# Shaping a minibinder for Tum1

A phenylalanine on a helix, flanked by proline and threonine, is a landmark of this site on Tum1, a probable 3-mercaptopyruvate sulfurtransferase from Schizosaccharomyces pombe.

Target: MFSVGKKISFILPIKGVLQKLKDNAQKTVLLDATWYLPTDTKNGKKEYLESRLPGAQYFDIDEAKDHKNPLPHMLPPADEFASYVGKLGIDRNTNVIIYDRKGFFSSPRVFWTFKVFGHEHVFLFPNAFNAWKTEGLELETGEPRTPKPVVYEGAKLNKDLVASFDDIVKVIESPDAAGVHIVDARAHERFLGNVPESRPGLASGHIPTSINIPFTETTAAGITAPKPEEDLEKVFSSHGLTDKSVPIITSCGSGVTASVLFAALKECGFKDVRVYDESWSGYGKRANEDSSLLATGP

Starting 80-residue binder: DKYVRIRISGVDPELLRKFAEQVQRIAEKYGVKVEIYVDGDTIEITLRGLSEETAEWLILELRFLAYELGIKVEVEFRKE

All structures and binding effects here are inferred by computation, not measured. Each round tests swaps in the binder against the template, the best design so far.

## Round 1: p.Lys18Tyr, p.Gln22Leu, p.Glu53Asp

Lys18 and Gln22 lie in the binder's first helix, Glu53 in its second. The starting design cannot be reliably placed on Tum1, so their contacts are unknown. Would this variant be preferred over the template?

Result: No, neither is predicted to bind better. Both lack a dependable pose.

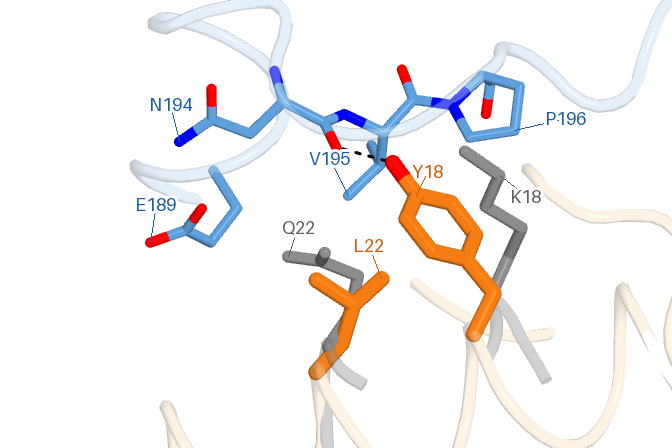
The swaps p.Lys18Tyr and p.Gln22Leu, with old side chains gray, new ones orange, and target residues, including Glu189 and Val195, blue. The close-ups each come from a single predicted structure, whose polar contacts are dashed; some don't hold up in repeat predictions, and the text doesn't count them.

## Round 2: p.Lys18Arg, p.Gln22Met, p.Glu53Asp

The same residues change, again without known partners. Is this combination an upgrade?

Result: No, it is a predicted sideways move, with placement still uncertain.

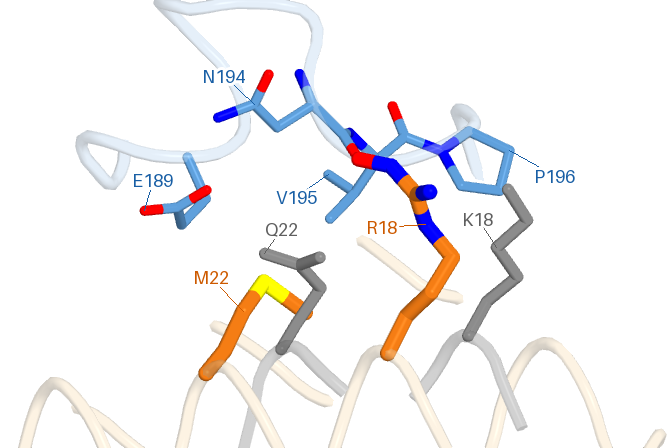
The swaps p.Lys18Arg and p.Gln22Met beside target Glu189 and Val195.

## Round 3: p.Gln22Phe, p.Glu53Asp

Position 22 becomes aromatic while the acid at 53 shortens. Is this tolerated without loss of affinity?

Result: Yes, but only in that predicted affinity stays equally poor. No clear interface emerges.

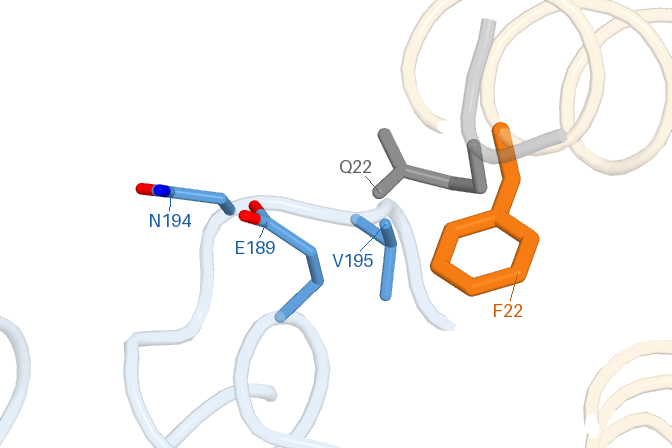
The swap p.Gln22Phe beside target Glu189, Asn194 and Val195.

## Round 4: p.Gln22Glu, p.Glu53Asp, p.Leu60Trp

Leu60, in the second helix, also has no established partner. Do these swaps reduce the binder's hold?

Result: No, the modelled hold is just as poor as before, and the pose remains unresolved.

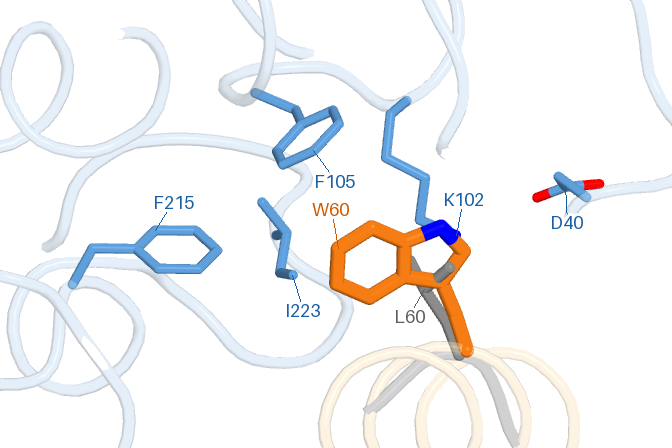
The swap p.Leu60Trp near target Lys102, Phe105 and Phe215, with the old binder overlaid on the new pose.

## Round 5: p.Glu21Arg, p.Gln22Leu, p.Glu53Asp

A charge reversal at first-helix Glu21, whose contacts are likewise unknown, joins two familiar swaps. Do they weaken or strengthen the association?

Result: Neither, by prediction. No reliable pose appears, and the starting design remains the template.

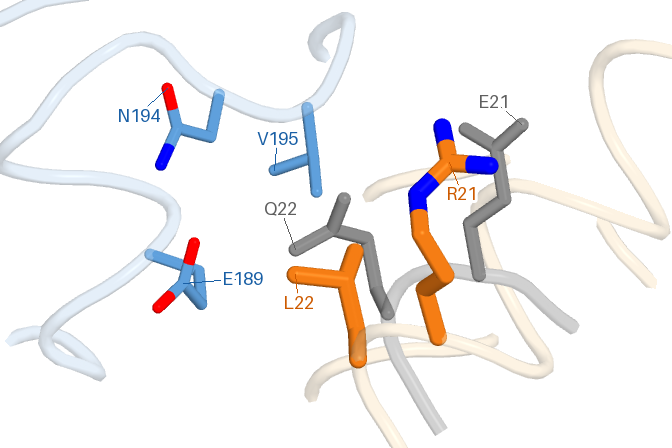
The swaps p.Glu21Arg and p.Gln22Leu beside target Glu189 and Asn194.

## Round 6: p.Gln22Glu, p.Glu53Asp, p.Leu60Phe

This repeats round 4 with a smaller ring at 60. Would it be preferred over the template?

Result: Yes, it is predicted to bind better and becomes the template. A credible pose appears, with Phe60 nestled among target Tyr36, Lys102, Phe105 and Ile223. Asp53 finds no lasting partner, and Glu22 sits near the like-charged target Glu189. Only position 60 differs from round 4, suggesting that this largely nonpolar patch accommodates phenylalanine better than tryptophan.

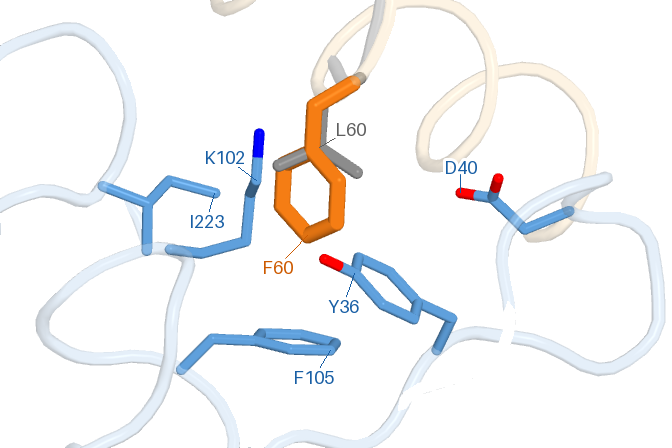
The swap p.Leu60Phe near target Tyr36, Lys102 and Phe105, with the old binder overlaid on the new pose.

## Round 7: p.Trp57Phe, p.Phe60Leu

Second-helix Trp57 rests against target Gly222 and Thr224, while Phe60 occupies the patch just described. Is shrinking both an upgrade?

Result: No, it is a predicted downgrade, and the pose becomes uncertain. Lost aromatic surface is a plausible cause, though neither swap is tested alone.

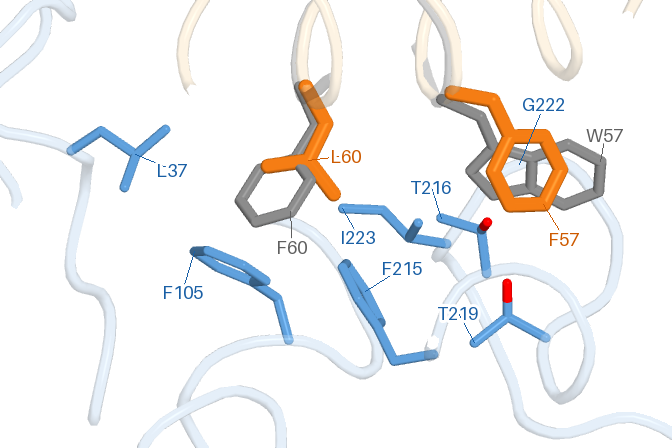
The swaps p.Trp57Phe and p.Phe60Leu near target Phe105 and Gly222, with the old binder overlaid on the new pose.

## Round 8: p.Glu22Arg, p.Gln24Ile, p.Phe64Trp

Glu22 neighbours target Glu189, and first-helix Gln24 has no regular partner. Second-helix Phe64 touches target Leu37, Phe105, Phe215 and Thr257. Are these swaps tolerated without loss of affinity?

Result: No, predicted affinity falls. With no trustworthy pose, contacts cannot show which swap is responsible.

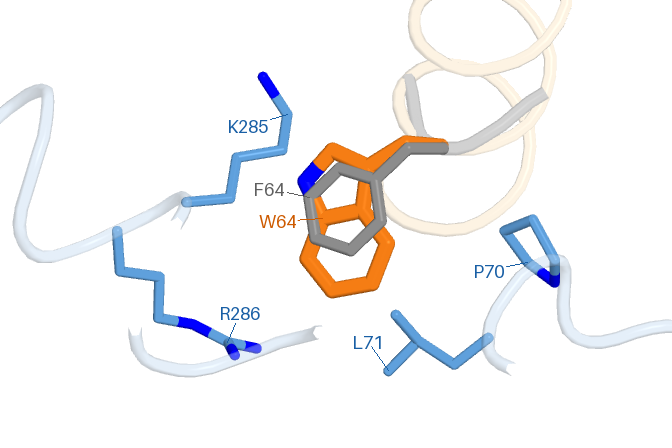
The swap p.Phe64Trp near target Pro70, Leu71, Lys285 and Arg286, with the old binder overlaid on the new pose.

## Round 9: p.Phe60Glu, p.Phe64Val

Both binder rings touch target Phe105 and its surroundings. Does replacing them reduce the hold?

Result: No, the computed hold becomes far firmer, making this the template. Glu60 forms a salt bridge with target Lys102, and Val64 meets target Phe215. Elsewhere, binder Lys29 hydrogen-bonds to the backbone of target Thr216, and binder Glu61 contacts target Gly222. Charge pairing and these added contacts may explain the gain, which belongs to the swaps jointly.

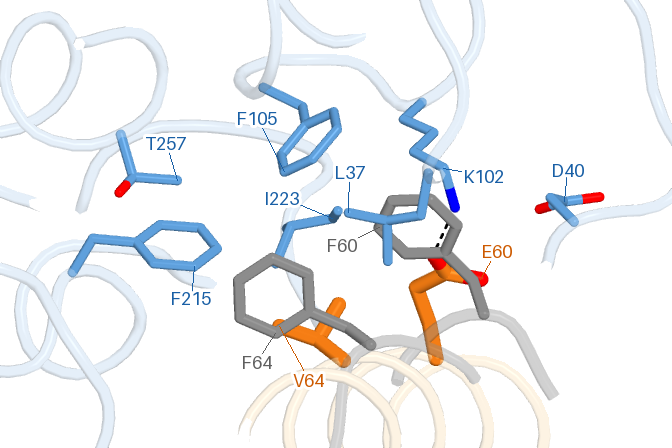
The swaps p.Phe60Glu and p.Phe64Val beside target Lys102, Phe105 and Phe215.

## Round 10: p.Gln24Ile, p.Thr54Leu, p.Glu60Phe, p.Glu61Tyr, p.Val64Trp

Gln24 and second-helix Thr54 lack consistent contacts. Glu60, Glu61 and Val64 meet target Lys102, Gly222 and Phe215, respectively. Does this more hydrophobic set weaken or strengthen the association?

Result: It strengthens the predicted association and becomes the template. In a shifted pose, Phe60 lies against target Lys102 and Phe105, Tyr61 meets target Thr216, and Trp64 spans target Leu37, Arg186, Ala187, Phe215 and Thr216. Binder Lys29 and Tyr30 lose their hydrogen bonds to the target backbone, but Glu22 escapes its like-charged neighbour. Broader packing probably outweighs the lost polar bonds. Given round 8, the value of Trp64 seems to depend on the swaps accompanying it.

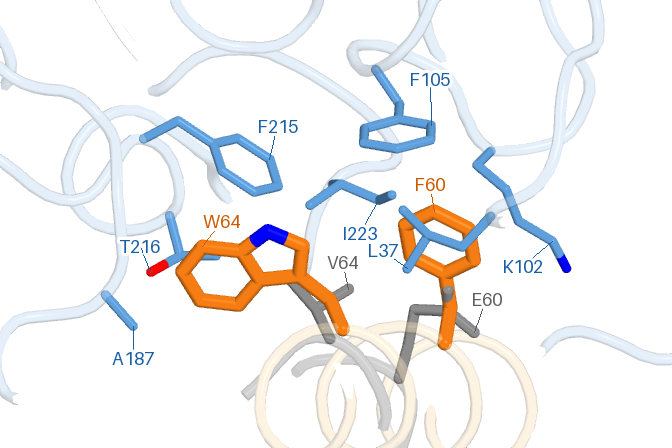
The swaps p.Val64Trp and p.Glu60Phe beside target Leu37, Phe105 and Phe215.

## Round 11: p.Lys18Arg, p.Lys29Arg, p.Leu54Thr

Lys18 leans on target Glu189 in a salt bridge, while first-helix Lys29 and second-helix Leu54 have no stable partners. Would this variant be preferred?

Result: No, the template is predicted to bind slightly better. Arg18 keeps the bridge and the others remain unengaged, so the contacts leave the dip unexplained.

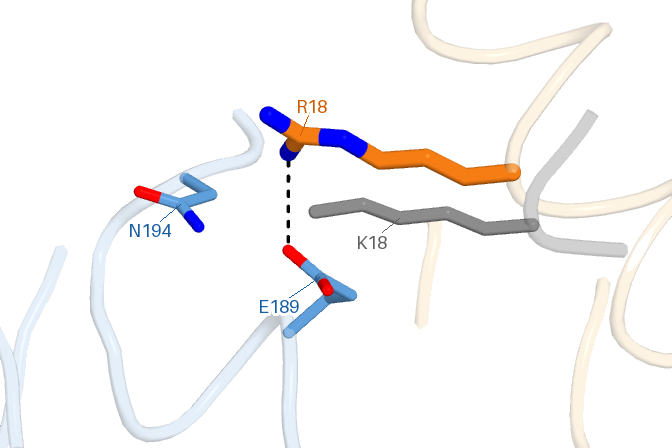
The swap p.Lys18Arg beside target Glu189 and Asn194.

## Round 12: p.Asp41Gly, p.Leu69Met

Loop residue Asp41 makes no persistent contact, and second-helix Leu69 touches target Glu189. Is this pair an upgrade?

Result: Yes, it is a predicted upgrade and becomes the template. Met69 keeps that contact, and Gly41 gains none. Binder Leu15 now also reaches target Glu189, while Trp57 leaves target Gly222. Flexible methionine may let the helices settle better, but glycine's effect on the loop cannot be excluded.

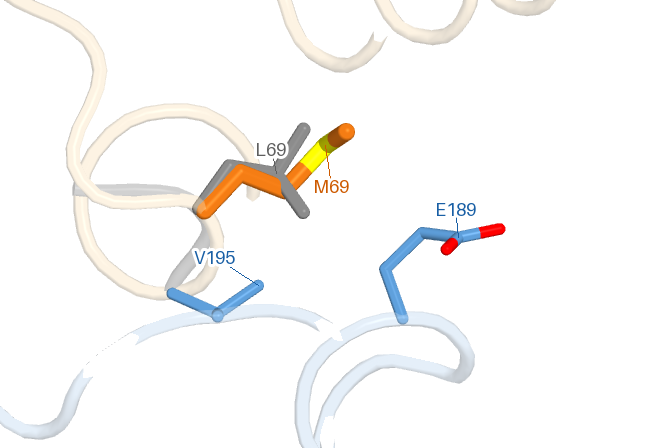
The swap p.Leu69Met beside target Glu189 and Val195.

## Round 13: p.Ser51Asp, p.Asp53Tyr

Loop residue Ser51 has no regular partner, and Asp53 only grazes target Asn130 and Gly222. Are these swaps tolerated without loss of affinity?

Result: Yes, predicted affinity is about unchanged, and the template stays. Tyr53 hydrogen-bonds to target Asn127 and rests on Asn130, while Asp51 stays unengaged. Packing elsewhere is both gained and lost, perhaps cancelling any benefit.

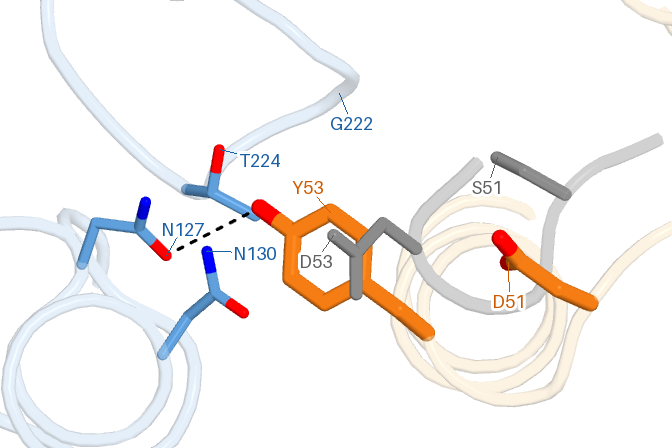
The swaps p.Asp53Tyr and p.Ser51Asp with target Asn127 and Asn130.

## Round 14: p.Glu56Trp

Second-helix Glu56 just brushes target Lys42. Does tryptophan here reduce the hold?

Result: Yes, the predicted hold is greatly reduced, and the binder can no longer be placed reliably. The ring may be too bulky, or the acid may matter for complementing nearby positive charge.

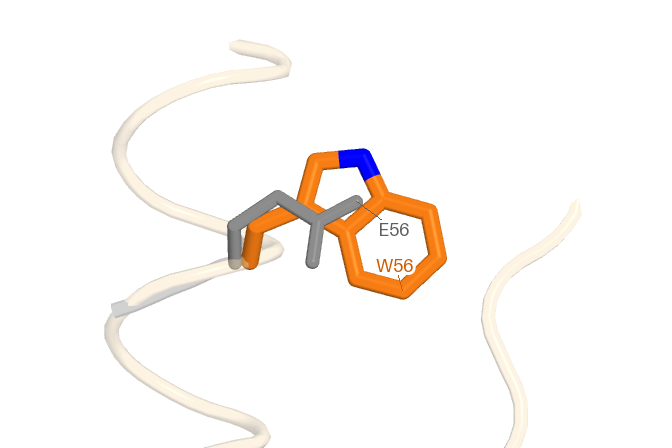
The swap p.Glu56Trp, with the old binder overlaid on the new pose and no target residue near enough to draw.

## Round 15: p.Asp12Asn, p.Lys33Glu, p.Leu54Thr

Asp12, in a loop, and Lys33, on the second strand, lack lasting contacts. Leu54 now skims target Ala221 and Gly222. Do these swaps weaken or strengthen the association?

Result: Neither appreciably, by prediction, so the template stays. Asn12 grazes target Asn194, while Glu33 and Thr54 are unengaged. Binder Glu56 gains salt bridges with target Lys42 and Lys102, but packing lost by binder Tyr30, Phe60 and Trp64 may offset them.

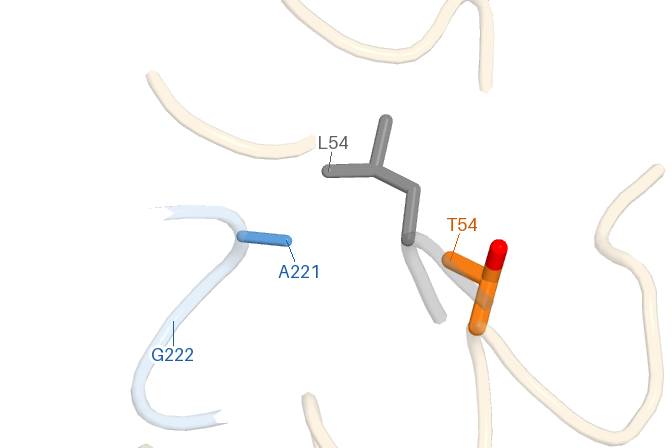
The swap p.Leu54Thr beside target Ala221 and Gly222.

## What does this target want?

The best design comes from round 12 and is predicted to bind far better than the start. It carries p.Gln22Glu, p.Gln24Ile, p.Asp41Gly, p.Glu53Asp, p.Thr54Leu, p.Leu60Phe, p.Glu61Tyr, p.Phe64Trp and p.Leu69Met.

Final binder: DKYVRIRISGVDPELLRKFAEEVIRIAEKYGVKVEIYVDGGTIEITLRGLSEDLAEWLIFYLRWLAYEMGIKVEVEFRKE

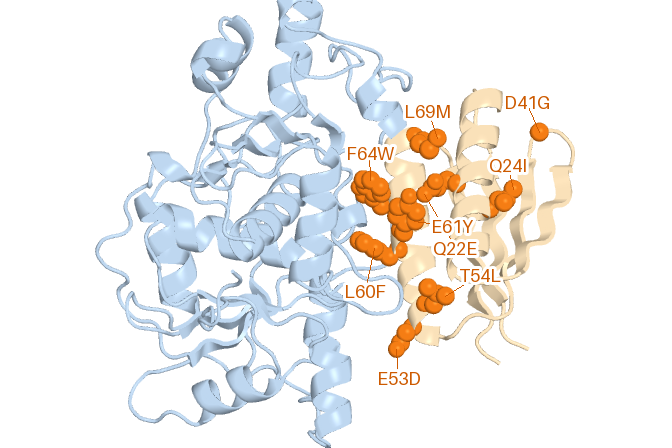
The final complex, with the target pale blue, the binder pale orange and side chains that differ from the start as orange spheres.

The predictions favor an aromatic face on the binder's second helix. Phe60 and Trp64 converge on target Phe215, with Phe60 also covering target Lys102 and Phe105. Around them, Trp57 and first-helix Tyr30 meet target Ala221, Tyr61 meets target Thr216, and Tyr67 lies along target Leu37 to Thr39. Glu60 with Val64 offers a charge-paired alternative, though that design was surpassed.

They also favor complementary charges, pairing binder Lys18 with target Glu189 and binder Glu68 with target Arg190, supported by nonpolar side chains at binder positions 15 and 69. They argue against tryptophan at 56, against shrinking the rings at 57 and 60 together, and against assuming that an added hydrogen bond or salt bridge improves the whole interface.